# Minibinder substitutions against a DUF1905 domain-containing protein

The target is a bacterial DUF1905 domain-containing protein.

Target sequence: MVVVFDGELWIWAARRADSWTFVSLPVEVSEEIRDLAGGLRRGFGSLRVRVTIGGSTWTTSIFPDRTRGSYVLPVKRAVRNAEALAAGDIATVTVELLDF

Starting binder sequence: NMKKKTKKILDILRKFAKEQEAKGPKADKKKTAIVKDILIFIYDNTDDKEIKDYALSVYLFLQ

Modelled complex:
Amino acid sequence: MVVVFDGELWIWAARRADSWTFVSLPVEVSEEIRDLAGGLRRGFGSLRVRVTIGGSTWTTSIFPDRTRGSYVLPVKRAVRNAEALAAGDIATVTVELLDF
Amino acid sequence: NMKKKTKKILDILRKFAKEQEAKGPKADKKKTAIVKDILIFIYDNTDDKEIKDYALSVYLFLQ
Repeated sequence: MVVVFDGELWIWAARRADSWTFVSLPVEVSEEIRDLAGGLRRGFGSLRVRVTIGGSTWTTSIFPDRTRGSYVLPVKRAVRNAEALAAGDIATVTVELLDF
Repeated sequence: NMKKKTKKILDILRKFAKEQEAKGPKADKKKTAIVKDILIFIYDNTDDKEIKDYALSVYLFLQ
């Protein structure tokens, strides 16, 4: 399953000393992914993905955001630097599920 | 108090996780798998949002 969407980067301040930058997958796409995953279990309910933003392609995991009913995608600093992205920016994101 | 003890454990695991992230491909895969299992256990066995968020944040260093 491969999906393409535009998403806004946002910061999760997990702790005062640590923050993470995420992009949320659309709710409708996230519902499809959840249904497809069925009983597949990884730590924290995560799923493995291949991601492309601009010229950057890498593998990571998406995590459920139970408050919004969506998956969230971490965008590491190396990618943000390479693509000149910051929180508040909108990126075109391609996500390929790897475990299906 | 249990919350303080859990935070101290998470502080130790955070230090380990950041060291492994810095090692990249040279990270210790066996120890990393054990720490991931510990983080999942902590996450699944508390209702405290602060502890849940801390456990997830440490796990993200190991991705």

All structures and binding effects described here are predicted by computation, and none has been measured.

## Step 1: L56G

The substitution L56G is predicted to weaken binding greatly compared with the starting binder, which serves as the reference until a variant improves on it. L56, in binder helix 3, lies against the aromatic target residues W12, F44 and F63. With glycine there, the binder cannot be placed on the target with confidence. Removing the side chain probably leaves a gap among these rings, and glycine may also destabilize the helix. L56 stays.

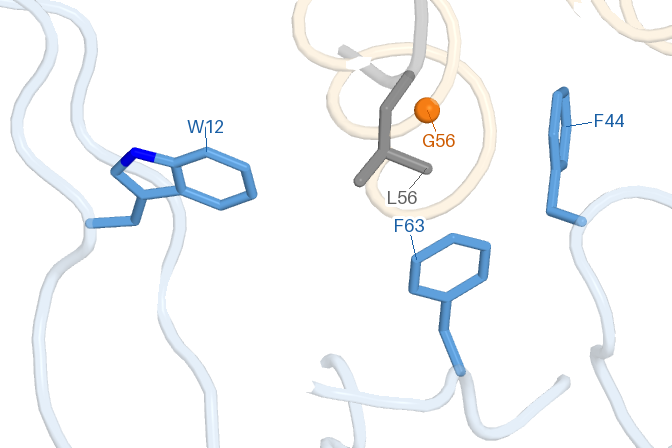
L56G with target W12, F44 and F63, showing the old side chain in gray, the new residue in orange and the target residues in blue. Each close-up shows one of several predicted models, with close polar atoms joined by dashes; some don't hold up in repeat predictions, and the text doesn't count them.

## Step 2: L60V

L60V, one turn further along helix 3, is expected to reduce affinity. The leucine touches target W12, W20, F22 and F63, whereas valine reaches only W20 and F63. Binder Y59 picks up a contact with target G43, which apparently does not compensate. Valine is still hydrophobic but seems too short to fill this aromatic site, and the reference keeps leucine.

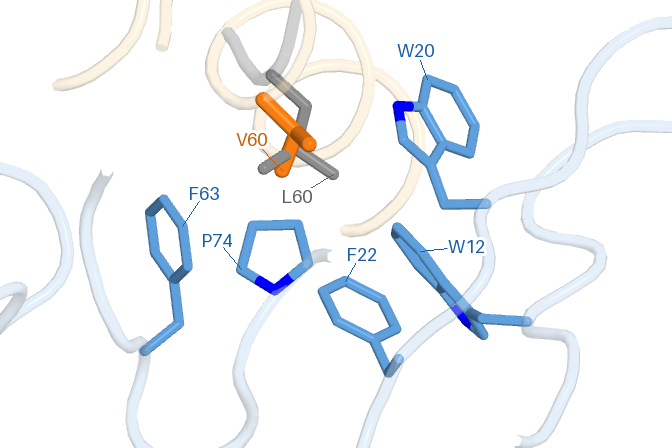
L60V with target W12, W20, F22, F63 and P74.

## Step 3: R14M

In binder helix 1, R14M is expected to hurt. The arginine forms a salt bridge with target D18, although it also sits near the like charge of target R15. Methionine only grazes these residues. Losing the ion pair may cost more than relieving the repulsion returns, even though binder K18 now pairs with target D18. The substitution is dropped.

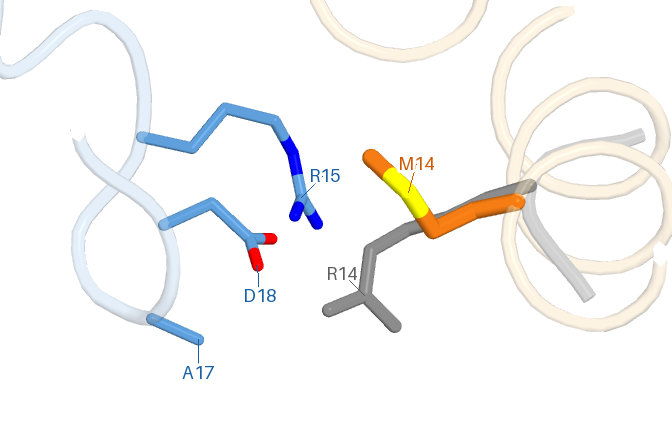
R14M beside target R15, A17 and D18.

## Step 4: R14H

R14H leaves predicted binding about the same. Histidine gives up the salt bridge to target D18 and makes no lasting contact of its own, and the binder shifts. In helix 2, I40 leaves target G43 and F44, Y43 also leaves F44, and both settle against target F63. Binder Y43 adds a hydrogen bond to the backbone of target P64. This arrangement may offset the lost bridge, but the reference keeps R14.

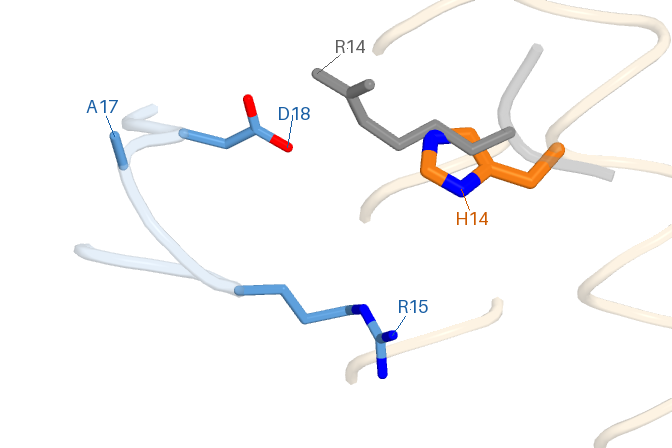
R14H beside target R15, A17 and D18.

## Step 5: L60Y

Binding is predicted to weaken with L60Y. Leucine fits among target W12, W20, F22 and F63, while the tyrosine variant has no reliable placement from which to read new contacts. A plausible reason is that a rigid ring with a polar hydroxyl fits poorly in a hydrophobic space that suits leucine. The substitution is not kept.

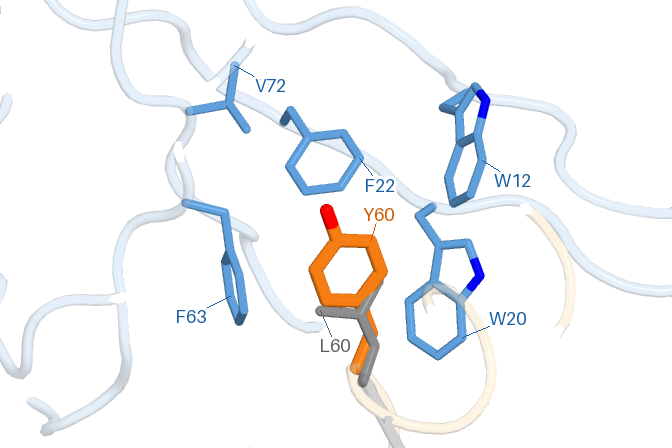
L60Y with target W12, W20, F22, F63 and V72.

## Step 6: K30E

K30E, a charge reversal in binder helix 2, is expected to make little difference. Neither lysine nor glutamate has a persistent contact with the target here, which probably explains why the sign of the charge matters so little. The reference is unchanged.

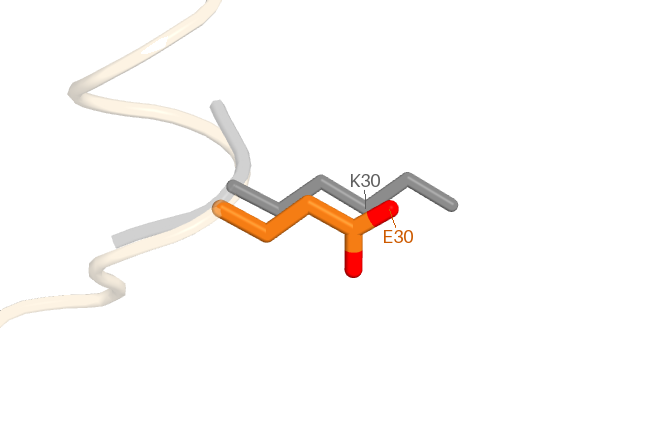
K30E, with no target residue near enough to be drawn.

## Step 7: Y54E

Predicted affinity holds about level with Y54E in helix 3. The tyrosine rests against target R15, while glutamate forms a salt bridge with target R16. Binder D11 also pairs with R16, and binder E50 comes to lie against target R15. Binder R14 touches target R16 and is no longer close to the like charge of R15. The exchange of ring packing for exposed ion pairs appears roughly even, and Y54 stays.

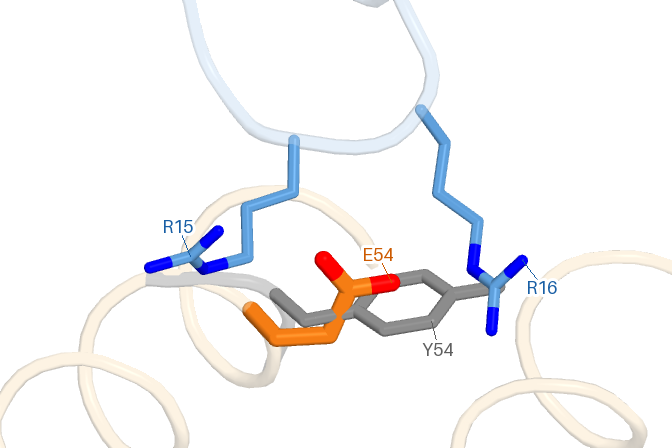
Y54E beside target R15 and R16.

## Step 8: D53P

D53P is expected neither to help nor to hurt. Proline touches target W12 from helix 3, as aspartate does, but the binder moves. Its I40 loses target G43 and F44, and its Y43 trades target F44 for F63 and P64, with a hydrogen bond to the P64 backbone. Proline often disrupts helices, so its tolerance here may reflect a position early in the helix. It is not carried forward.

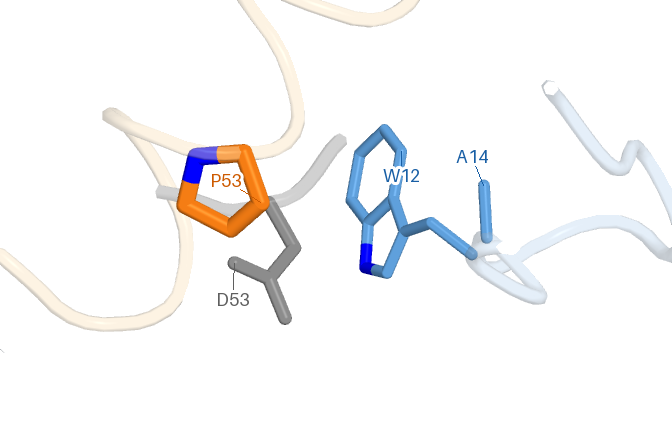
D53P with target W12 and A14.

## Step 9: R14Y

With R14Y, no appreciable change in binding is predicted. Tyrosine leans on target R16 in place of the arginine's salt bridge to target D18. The binder again shifts its I40 and Y43 from target F44 to F63, and I40 also exchanges target G43 for S46. As with histidine, repositioning may make up for the missing ion pair. The reference retains R14.

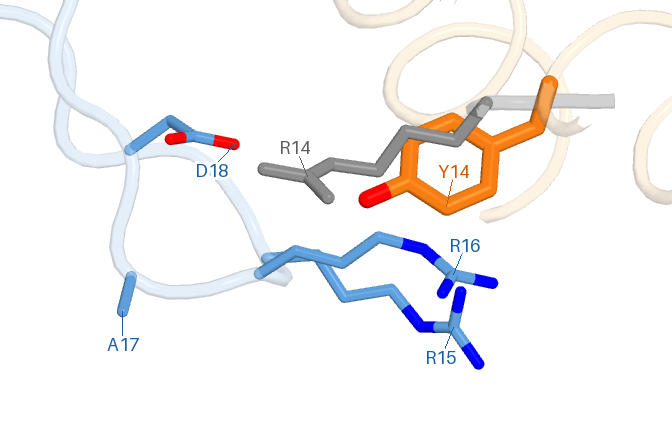
R14Y beside target R15, R16, A17 and D18.

## Step 10: I40E

The helix 2 substitution I40E is predicted to be about neutral. Glutamate lies against target G43 and F44 just as isoleucine does, and binder A55 gains a contact with F44. The position may be exposed enough for glutamate to pack with its methylene groups while its charge stays in water. I40 remains.

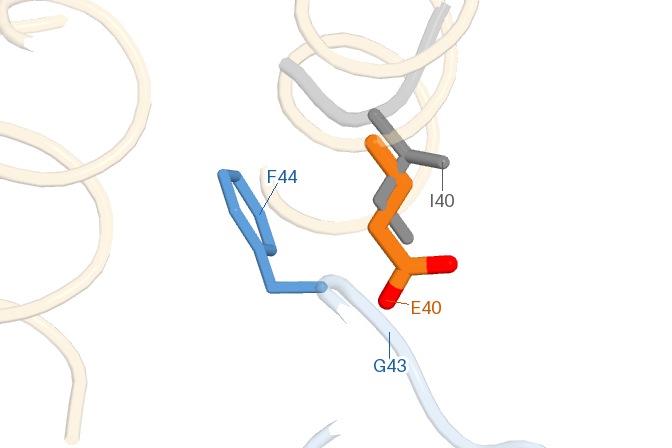
I40E with target G43 and F44.

## Step 11: Q63V

Q63V, at the binder's C-terminus, is predicted to strengthen binding. Glutamine hydrogen-bonds to target S61 and touches target F63. Valine loses the S61 bond, keeps the F63 contact and forms a hydrogen bond from its backbone to target K76. Elsewhere, binder E21 gains a salt bridge with K76, binder A55 meets target F44, and binder L60 reaches target P74.

None of the new contacts involves the valine side chain, so the benefit may be indirect, with a compact nonpolar residue letting the terminus settle near target K76. This variant becomes the reference.

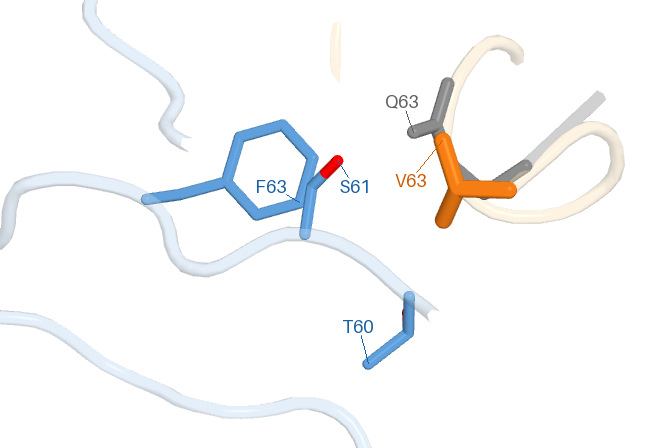
Q63V with target T60, S61 and F63.

## Step 12: F61I

On the new reference, F61I is expected to reduce affinity sharply. The phenylalanine, in helix 3, lies against target D18 and W20, and the isoleucine variant yields no dependable model of the complex. Hydrophobicity alone seems insufficient here. A flat ring probably covers the tryptophan in a way that a smaller, β-branched side chain cannot. F61 is retained.

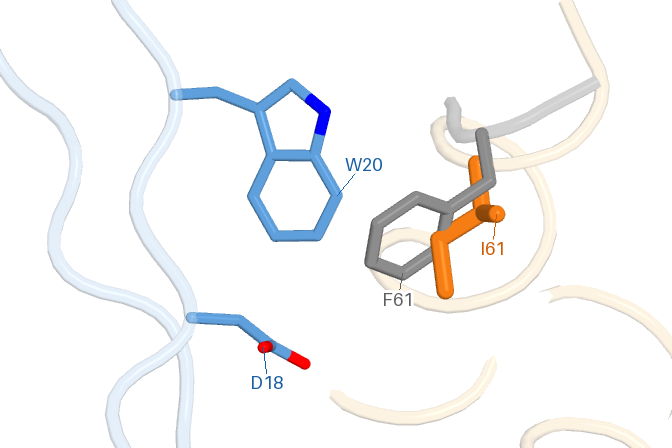
F61I beside target D18 and W20.

## Step 13: Y54E

Y54E, now in the presence of V63, again has little effect on predicted binding. Contact with target R15 once more gives way to a salt bridge with target R16, while binder E50 moves against R15. Hydrogen bonds appear between binder S57 and target W20 and between the binder's F61 backbone and target K76, but binder L39 loses target F44. The added polar contacts bring no clear net benefit, and the reference keeps Y54.

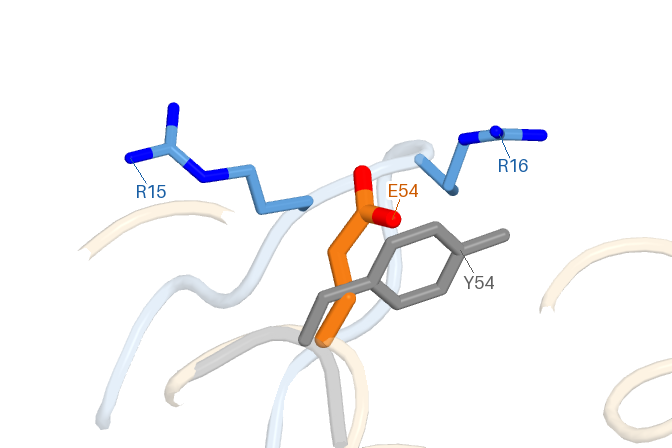
Y54E with target R15 and R16.

## Step 14: L60W

L60W is expected to hurt. Tryptophan keeps the leucine's contacts with target W12, W20, F22 and F63 but misses P74. The salt bridge from binder E21 to target K76 disappears, and binder L39 and D53 lose target F44 and W12, respectively. New contacts from binder K18, Y54 and S57 to target D18, R16 and W20, in that order, do not make up the difference.

The bulky ring probably displaces neighboring parts of the interface. Together with valine and tyrosine, it suggests a site that selects for the size and shape of leucine, which stays.

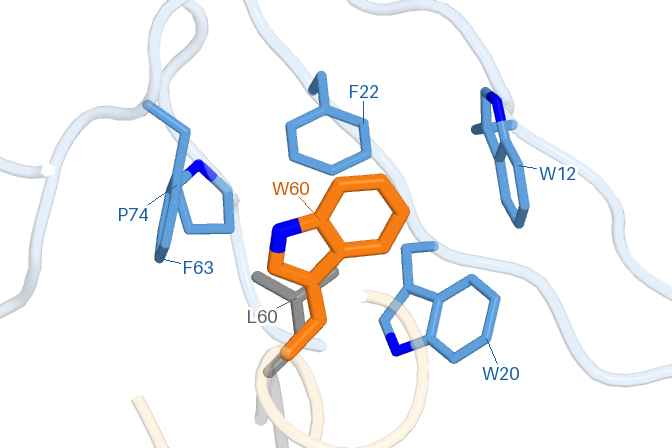
L60W among target W12, W20, F22, F63 and P74.

## Step 15: R14E

R14E is predicted to weaken binding severely. Glutamate forms a salt bridge with target R15 in place of the arginine's bridge to target D18, and the binder changes position. Its Y43 meets target F63, and its Y43 and D44 hydrogen-bond to the backbones of target P64 and S46, respectively. Meanwhile, binder E21 loses target K76, binder L39 loses target F44, and binder I40 loses target G43.

Repulsion from target D18 may contribute. Shifts are tolerated with histidine and tyrosine, but on an earlier reference that has no E21 salt bridge to lose. R14 is kept.

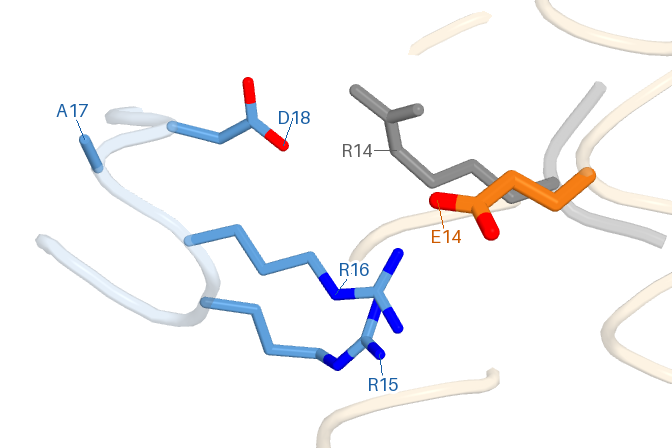
R14E beside target R15, R16, A17 and D18.

## Step 16: K7L

K7L, in helix 1, is expected to enhance affinity. The lysine has no stable contact with the target, whereas leucine rests against target R16. Binder E50 also packs against R16 and forms a salt bridge with it, and binder D53 gains target A14. In exchange, binder Y54 leaves target R15 and binder L60 leaves target W12.

Leucine probably offers a nonpolar surface to the arginine's aliphatic stem while removing a nearby positive charge, which could help position target R16 for pairing with binder E50. The substitution is carried forward.

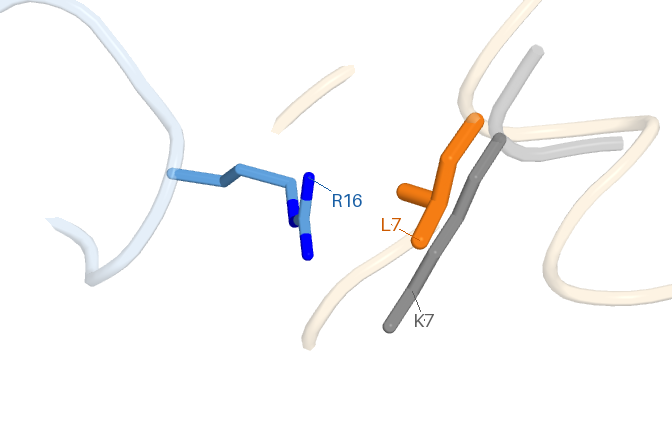
K7L beside target R16.

## The design with K7L and Q63V

The best design of the series combines K7L and Q63V. It is predicted to bind far better than the starting binder, and its interface is modelled with confidence.

Final binder sequence: NMKKKTLKILDILRKFAKEQEAKGPKADKKKTAIVKDILIFIYDNTDDKEIKDYALSVYLFLV

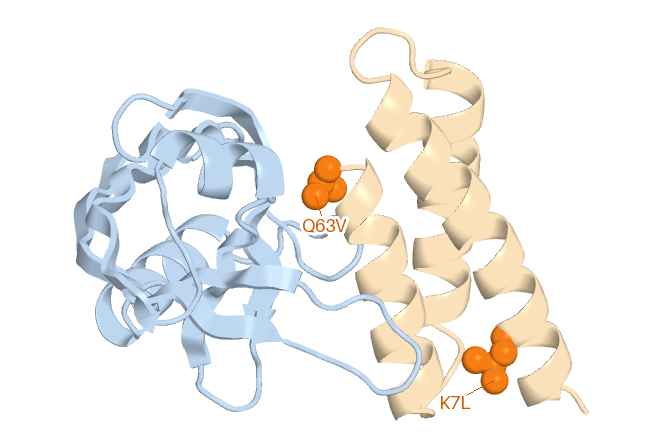
The whole final complex, with the target in pale blue, the binder in pale orange and the side chains from K7L and Q63V as orange spheres.

## What this target wants from a binder

The predictions favor a closely fitted hydrophobic face on binder helix 3, set against target W12, W20, F22, F44 and F63. Binder positions 56, 60 and 61 appear to carry this interface, with leucine preferred at 56 and 60 and phenylalanine at 61 among the residues tried. Around them, binder L39, I40, Y43, A55 and Y59 surround target F44, and binder S57 hydrogen-bonds to target W20 and the D18 backbone.

At the edges, the predictions favor a nonpolar leucine at binder position 7 against target R16, and a compact valine at 63, with the terminal backbone and binder E21 engaging target K76. Arginine at binder position 14 suits target D18, although histidine and tyrosine do about as well with the binder repositioned.

The substitutions to avoid most are glycine at binder position 56, isoleucine at 61 and glutamate at 14, followed by methionine at 14 and a shorter or bulky aromatic side chain at 60. Glutamate at 30, 40 or 54 and proline at 53 are tolerated without predicted benefit. A new salt bridge alone is a poor guide, and the predictions favor added edge contacts when the central hydrophobic packing stays largely intact.